Researcher: A phenylalanine sits on a strand in this site, near the tail of the target, a bacterial MoaD/ThiS family protein.

The target sequence is: MDPGTHITVQVPGPLRAYCAGARELSVSAANVQAALLDLERRYPTLYAGVCHETGAVRRHINLFVNSNNVRDLQGVDTPLAPGDVLIILPSVSGG

The starting minibinder is: SEAEKLEAMRMLLELSDMVAELTKLLEAGKTDPEAFREFLEEAEKFKKLFKELDAFAKRVKAKKSFMESLYKHNEKFEELMEEAKKQ

Here is the predicted structure of the unmutated complex.
């Protein structure tokens, strides 16, 4: 068993109810997609808030690896290194 | 540095959480004076954190996308404040 890449997922306030109020989750995953699939397995309601049933990230959800939006990287294929932080940040909308 | 940019991201997440909380408090404050008092207190905290993050992000040369997100959060905050004045 590969020991995996231990990273932290930062959960926005509106979604914390779906992971028992946790602000952060420890995840072992080699890339963003694997991290999202780990969330699907362990916290299916949280996952549904981040991704469509097709597996695509919802339009109003921004994902960052540390300080970089994954749109500027390799999307969900973006690799993760030990100690990386995957940040889930909802977009804000006017009115 | 990368550590400073990560700290800026953590602060932005805090602002995002505050916008969500302010939205809830404003709605509750329509019928609950204590919730409206909490809204005003949280609004003051938002203003202070926004000023701090704006200055910090400029100093660490945060990306344009970060700055855009920061200002969109402040836009939403100002909308909530305008709505609050109608109450």
């Amino acid at each position: 068993m590969d020991p995996g890449t231990h990273i932290t997922v930062q959960v926005p306030g509106p979604l914390r109810a779906y992971c028992a109020g946790a602000r952060e989750l420890s995840v072992s995953a080699a890339n963003v997609q694997a991290a999202l699939l780990d969330l699907e397995r362990r916290y299916p309601t949280l996952y549904a808030g981040v991704c469509h049933e097709t597996g695509a990230v919802r339009r109003h959800i921004n994902l960052f690896v540390n300080s970089n939006n994954v749109r500027d990287l390799q999307g969900v294929d973006t690799p993760l290194a030990p100690g990386d932080v995957l940040i889930i940040l909802p977009s804000v909308s006017g009115g | 540095s990368e550590a400073e940019k990560l700290e800026a991201m953590r602060m932005l997440l805090e602002l995002s959480d505050m916008v969500a909380e302010l939205t809830k408090l404003l709605e509750a404050g329509k019928t609950d004076p204590e919730a409206f008092r909490e809204f005003l207190e949280e609004a003051e905290k938002f203003k202070k954190l926004f000023k701090e993050l704006d200055a910090f992000a400029k100093r660490v040369k945060a990306k344009k996308s970060f700055m855009e997100s920061l200002y969109k959060h402040n836009e939403k905050f100002e909308e909530l404040m305008e709505e609050a004045k109608k109450q």

What happens when binder Met9, which lies against target Phe64, Ser67 and Ile87, and binder Arg10, salt-bridged to target Glu24, both become Glu?

Modeller: All structures here are computed, and every effect on binding reflects a prediction model's judgement of the interface, not a measurement. Predicted affinity falls sharply, with no reliable placement of the binder. Burying a charge against Phe64 and facing Glu24 with another acid could both hurt. The starting design remains the parent, the best so far, on which mutants are built.

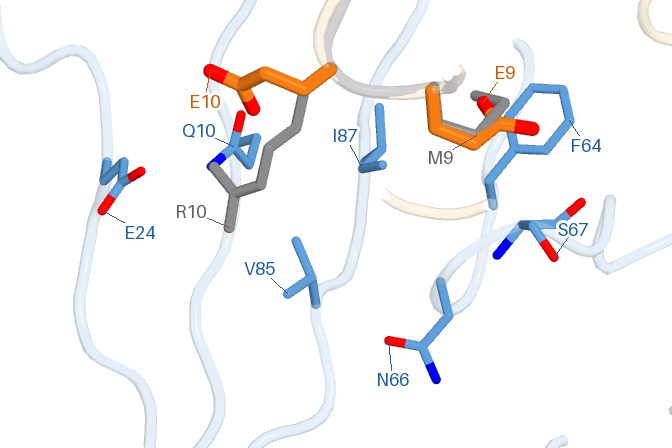
Met9 to Glu and Arg10 to Glu overlaid on the parent's pose near target Phe64 and Glu24, with old side chains gray, new ones orange and target residues blue. Dashes in these pictures mark polar contacts in a single prediction; the text follows the consensus of the predictions, so the two can differ.

Researcher: Also in helix 1, Asp17 hydrogen-bonds to the target's Gly13 backbone and pairs with its Arg16. What about Asp17 to Asn?

Modeller: Predicted affinity falls. Asn keeps the hydrogen bond but loses the salt bridge, so the charge probably matters.

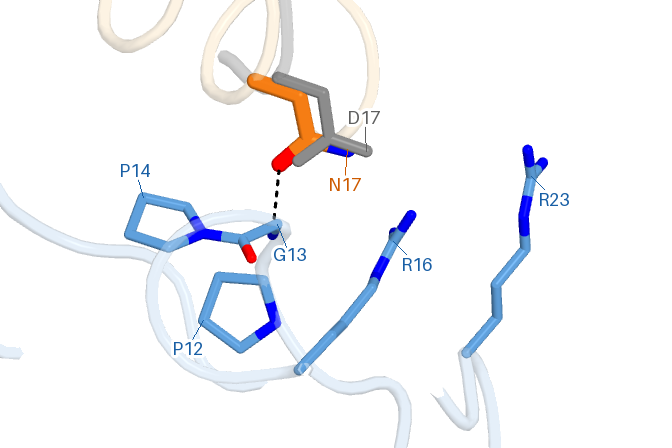
Asp17 to Asn beside target Gly13 and Arg16.

Researcher: And Asp17 to Asn together with Arg10 to Gln, changing both salt-bridging residues?

Modeller: The fall in predicted affinity is now large, and the docking is uncertain. Since Asn17 alone costs less, Arg10 seems to help, at least when the other bridge is missing.

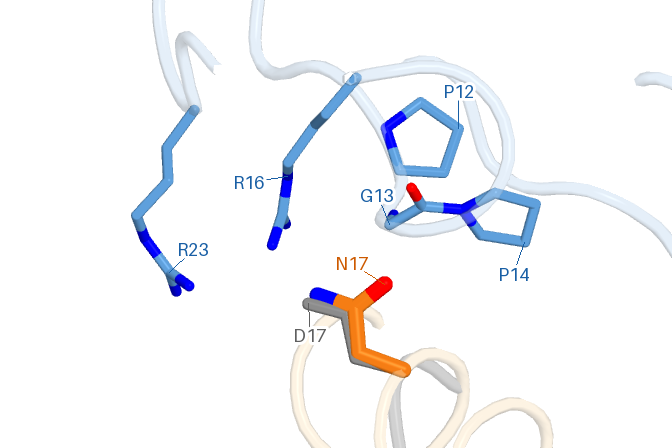
Asp17 to Asn overlaid on the parent's pose near target Gly13 and Arg16.

Researcher: Helix 1's Leu6 touches target Asn66, and its Leu13 touches target Gln10 and Pro12. Suppose Leu6 goes to Glu and Leu13 to Arg?

Modeller: Predicted affinity falls steeply, leaving no trustworthy complex. Charges probably suit this close-packed face poorly, though either substitution could be responsible.

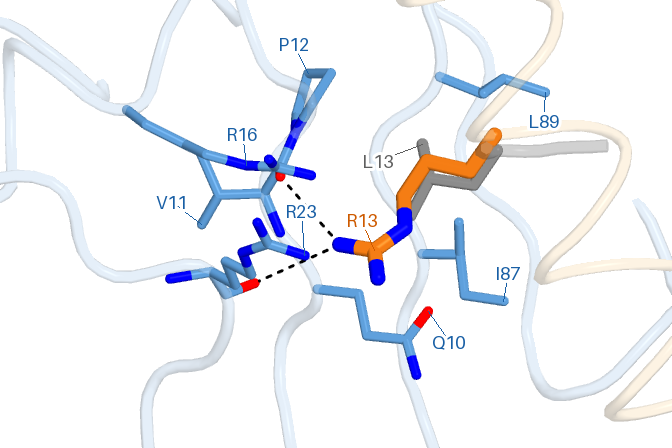
Leu13 to Arg near target Gln10, Pro12 and Leu89.

Researcher: Next come Lys24 to Glu and Lys72 to Glu. Lys24 has no lasting target contact, while Lys72, in helix 3, grazes target Val92.

Modeller: Predicted affinity holds about level, so neither is kept. Glu24 stays clear of the target, and Glu72 only brushes target Ser91, Val92 and Ser93. Binder Arg10's salt bridge disappears without evident cost.

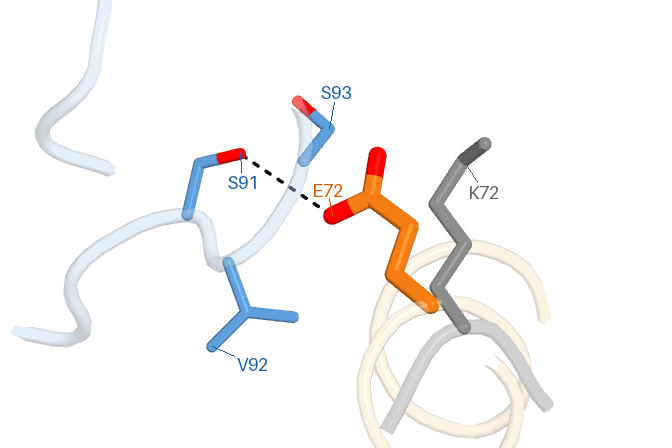
Lys72 to Glu beside target Ser91, Val92 and Ser93.

Researcher: Helix 3's His73 rests against target Val92. How does His73 to Leu fare?

Modeller: It makes predicted affinity fall. Leu finds no stable contact, and the binder also loses Arg10's bridge and Leu13's contact with target Pro12. A ring may fit beside Val92 better than a branched chain.

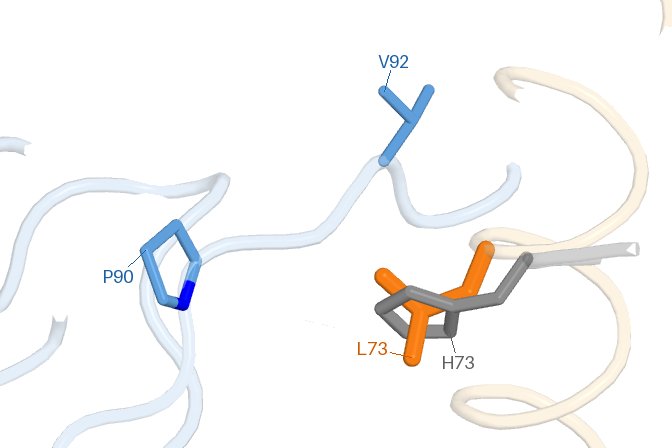
His73 to Leu near target Pro90 and Val92.

Researcher: What about Leu6 to Asp, Leu13 to Ile, Asp17 to Glu and Ala20 to Lys? The originals meet target Asn66, Gln10 and Pro12, Gly13 and Arg16, and Pro14, respectively.

Modeller: Predicted affinity falls a long way, and no dependable arrangement emerges. Even Ile and Glu alter shape or reach, while Lys may crowd Pro14, but the effects cannot be separated.

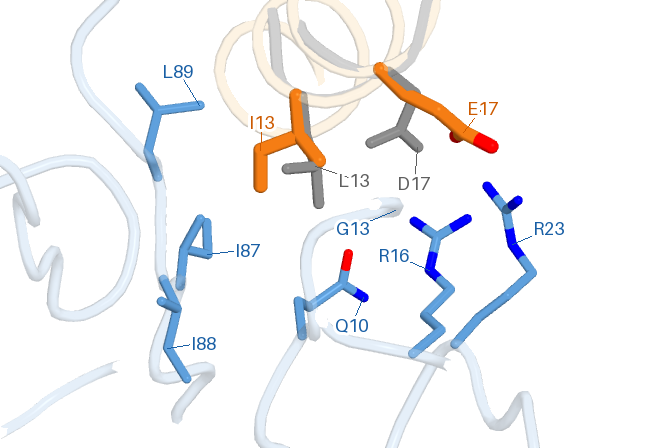
Leu13 to Ile and Asp17 to Glu overlaid on the parent's pose near target Gln10, Gly13 and Arg16.

Researcher: In helix 3, Ser69 skims target Leu89 and Glu78 has no regular partner on the target. What do Ser69 to Leu and Glu78 to Lys do?

Modeller: Predicted affinity rises, and this mutant becomes the parent. Leu69 settles against target Phe64, while Lys78 stays off the target. Covering that aromatic ring is the likelier cause, though neither substitution appears alone. The gain comes despite losing Arg10's bridge.

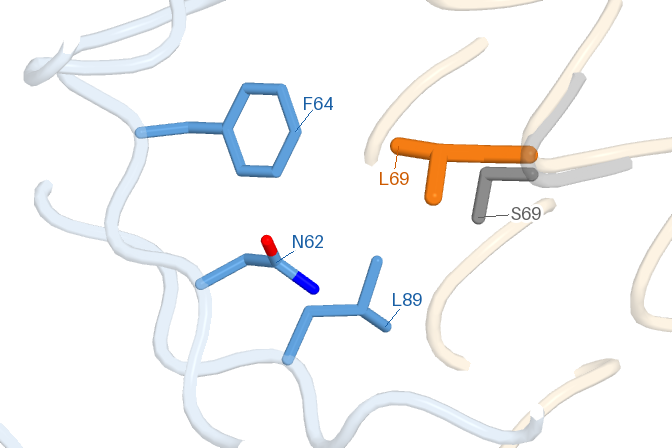
Ser69 to Leu near target Asn62, Phe64 and Leu89.

Researcher: Asp17 still holds target Gly13 and Arg16. What about Asp17 to Arg?

Modeller: A large fall in predicted affinity follows, with the binder's position unresolved. Arg probably repels Arg16 and suits the start of the target's helix poorly, where backbone amides favor an acid.

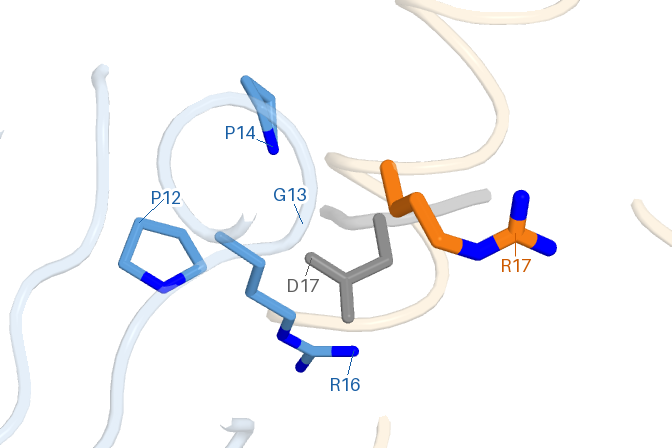
Asp17 to Arg near target Gly13 and Arg16.

Researcher: And that same Asp17 to Phe, with Lys72, at the edge of target Val92, to Thr?

Modeller: Predicted affinity falls heavily, without a convincing pose. Phe can form neither of Asp17's polar interactions, a plausible explanation, although Thr72 may contribute.

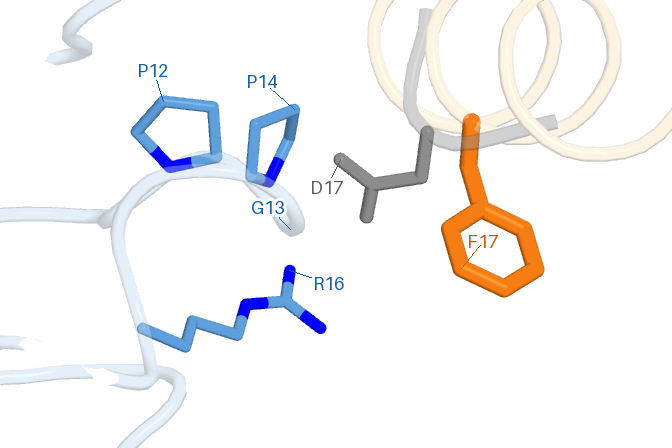
Asp17 to Phe near target Gly13, Pro14 and Arg16.

Researcher: Now take Glu38 to Lys in helix 2, Ala62 to Gln in a loop, and Phe66 to Met and Lys72 to Glu in helix 3. Only Lys72 keeps any target contact, lightly, with Val92.

Modeller: Here predicted affinity rises, and all four pass into the new parent. Glu72 hydrogen-bonds to target Ser91, Gln62 brushes target Ser67, Met66 grazes target Phe64, and Lys38 stays away. Binder Lys63 and Leu69 add packing with target Asn68 and Asn62, respectively. Glu72 brought no gain in its earlier pairing, so its new bond may depend on these surroundings.

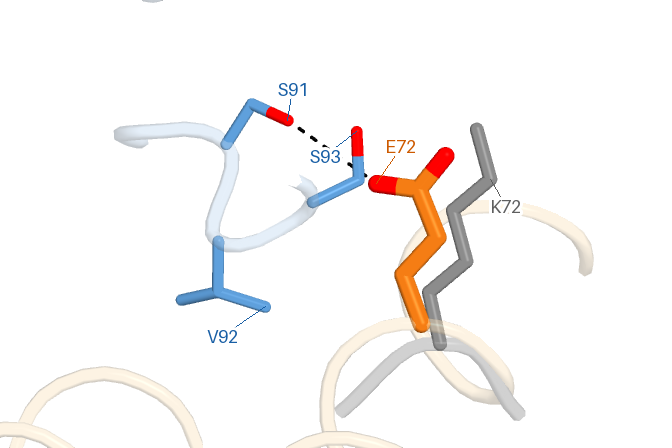
Lys72 to Glu beside target Ser91, Val92 and Ser93.

Researcher: Met9 covers target Phe64, Ser67 and Ile87, and His73 meets target Val92. What about Met9 to Ser with His73 to Leu?

Modeller: Predicted affinity falls markedly. Ser9 hydrogen-bonds to the target's Asn66 backbone, Leu73 does touch Val92 this time, and binder Met66 leans onto Phe64 and Ser67. These apparently cannot replace Met9's nonpolar bulk, though Leu73 also hurt by itself earlier.

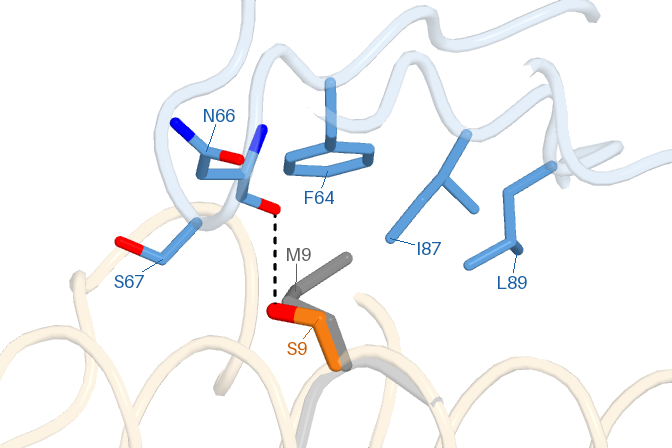
Met9 to Ser near target Phe64, Asn66 and Ile87.

Researcher: Helix 1's Glu7 has no persistent target contact. Does Glu7 to Lys matter?

Modeller: Predicted affinity is essentially unchanged, and the parent stays. Lys7 finds no partner either, which probably explains the indifference to charge.

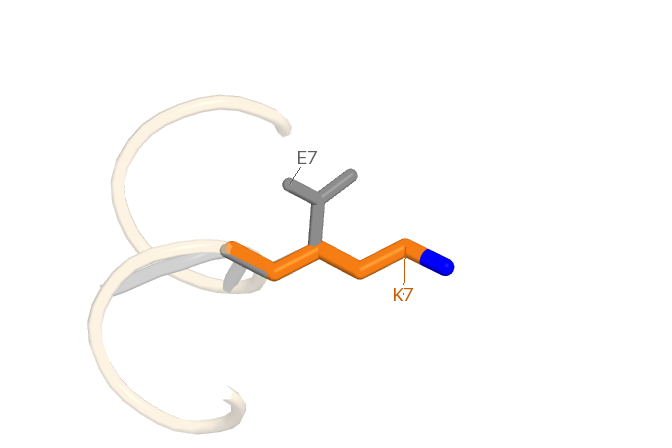
Glu7 to Lys, with no target residue close enough to draw.

Researcher: Consider Met9 to Leu, Gln62 to Asn, Leu69 to Trp and Glu72 to Val. On the target, Met9 touches Phe64, Ser67 and Ile87, Gln62 grazes Ser67, Leu69 meets Asn62 and Phe64, and Glu72 bonds to Ser91.

Modeller: Predicted affinity falls drastically, and the complex cannot be placed reliably. Branched Leu and bulky Trp may fit badly around Phe64, and Val cannot make Glu72's bond, but no single cause is established.

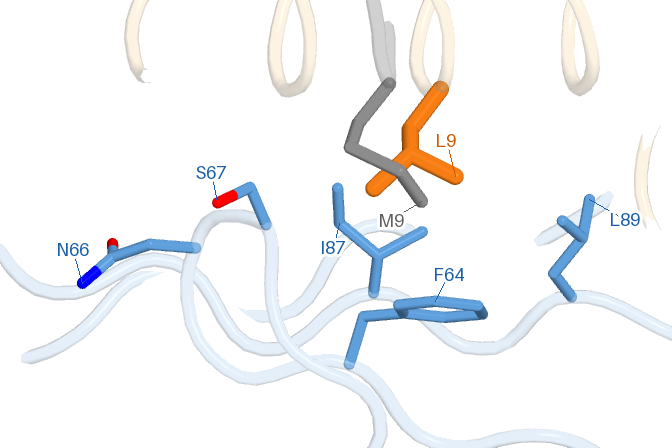
Met9 to Leu near target Phe64, Ser67 and Ile87.

Researcher: What of Glu2 to Asp, Leu12 to His, Leu13 to Phe and Glu72 to Asp? The glutamates bond to target Ser67 and Ser91, respectively. Both leucines touch target Leu89, and Leu13 also meets target Pro12.

Modeller: Predicted affinity falls. Phe13 spreads across target Gln10, Val11, Pro12, Arg23, Ile87 and Leu89, and new salt bridges join binder Asp17 and Lys63 to target Arg23 and Asp72, respectively. However, both shortened acids lose their hydrogen bonds and His12 hardly reaches Leu89. Binder Lys63 also releases target Asn68, and binder Leu6 leaves target Val85. The new contacts seem not to repay those losses.

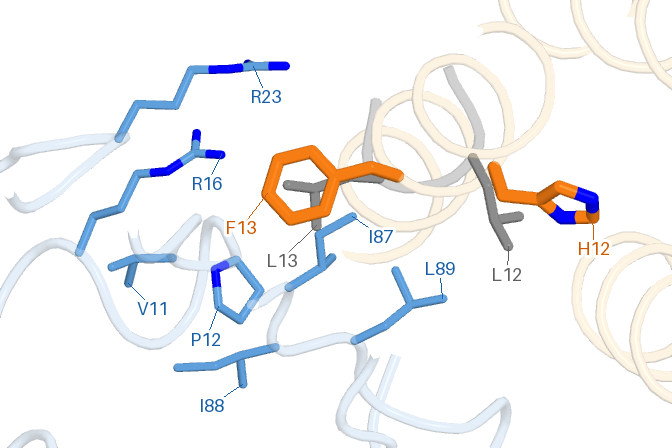
Leu13 to Phe and Leu12 to His near target Pro12, Ile87 and Leu89.

Researcher: His73 still lies against target Val92. What about His73 to Tyr?

Modeller: Predicted affinity rises, making this the parent. Tyr keeps the Val92 contact and adds a hydrogen bond to the target's Pro90 backbone, so a longer ring with a hydroxyl seems to suit the tail. Elsewhere, binder Ser65 bonds to target Asp72, while binder Lys63 loses some packing with target Asn68.

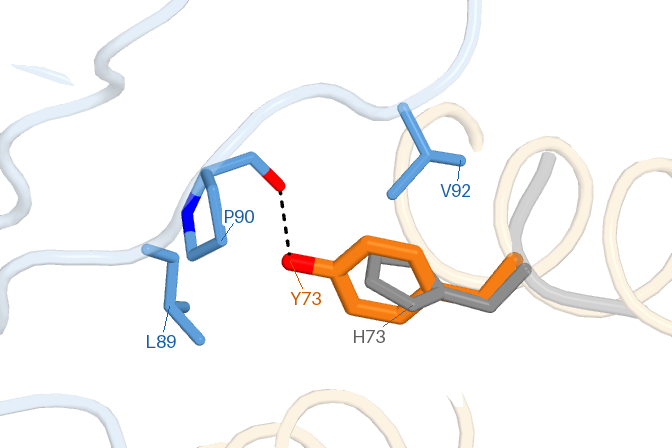
Lys-neighboring helix position His73 to Tyr near target Leu89, Pro90 and Val92.

Researcher: And Leu13 to Gln, Asp17 to Leu, Glu72 to Leu and Lys76 to Gln? On the target, Leu13 meets Gln10, Pro12 and Leu89, Asp17 holds Gly13 and Arg16, Glu72 now bonds along Ser91 to Ser93, and Lys76 touches Val92.

Modeller: Predicted affinity falls far below the parent's, with no credible docking. The mutant puts a polar group in a nonpolar patch and removes two hydrogen-bonding acids, and any of these could be costly.

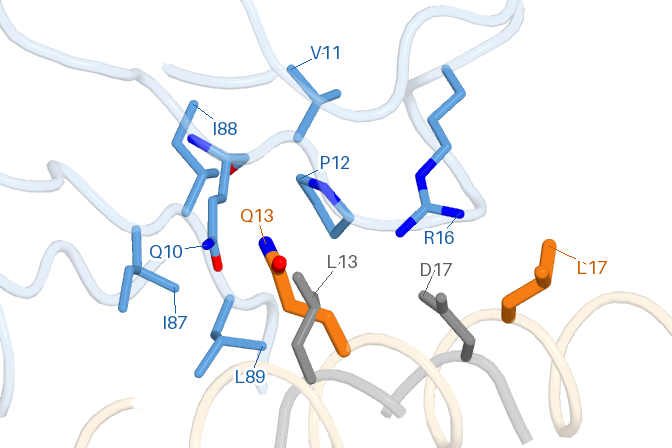
Leu13 to Gln and Asp17 to Leu near target Pro12, Arg16 and Leu89.

Researcher: Which design is best overall?

Modeller: The Tyr73 parent, which also carries Lys38, Gln62, Met66, Leu69, Glu72 and Lys78. Its predicted affinity is far above the starting design's, and its interface is confidently modelled.

Its sequence is: SEAEKLEAMRMLLELSDMVAELTKLLEAGKTDPEAFRKFLEEAEKFKKLFKELDAFAKRVKQKKSMMELLYEYNEKFKELMEEAKKQ

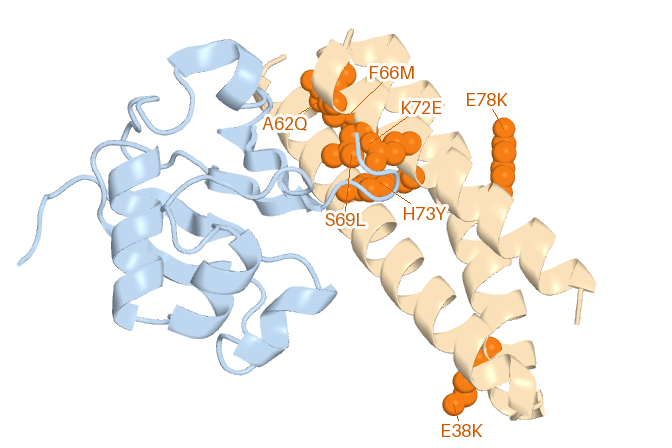
The final complex, with the target pale blue, the binder pale orange and side chains that differ from the start as orange spheres.

Researcher: So what does this target want from a binder?

Modeller: The predictions favor nonpolar side chains over the target's strands: Met9 and Leu69 around its Phe64, Leu12 and Leu13 against its Leu89, and Leu6 by its Val85. Beside them, they favor Asp17 facing target Gly13 and Arg16, with small Ala20 against target Pro14.

At the target's tail, they favor Tyr73 reaching the Pro90 backbone, Glu72 bonding along Ser91 to Ser93, and Lys76 beside Val92. Binder Lys63 and Ser65 add hydrogen bonds at the rim.

They argue against removing or reversing the charge at binder position 17 and against Leu at 73. Polar replacements on helix 1's nonpolar face also look best avoided, though that evidence comes from combined substitutions.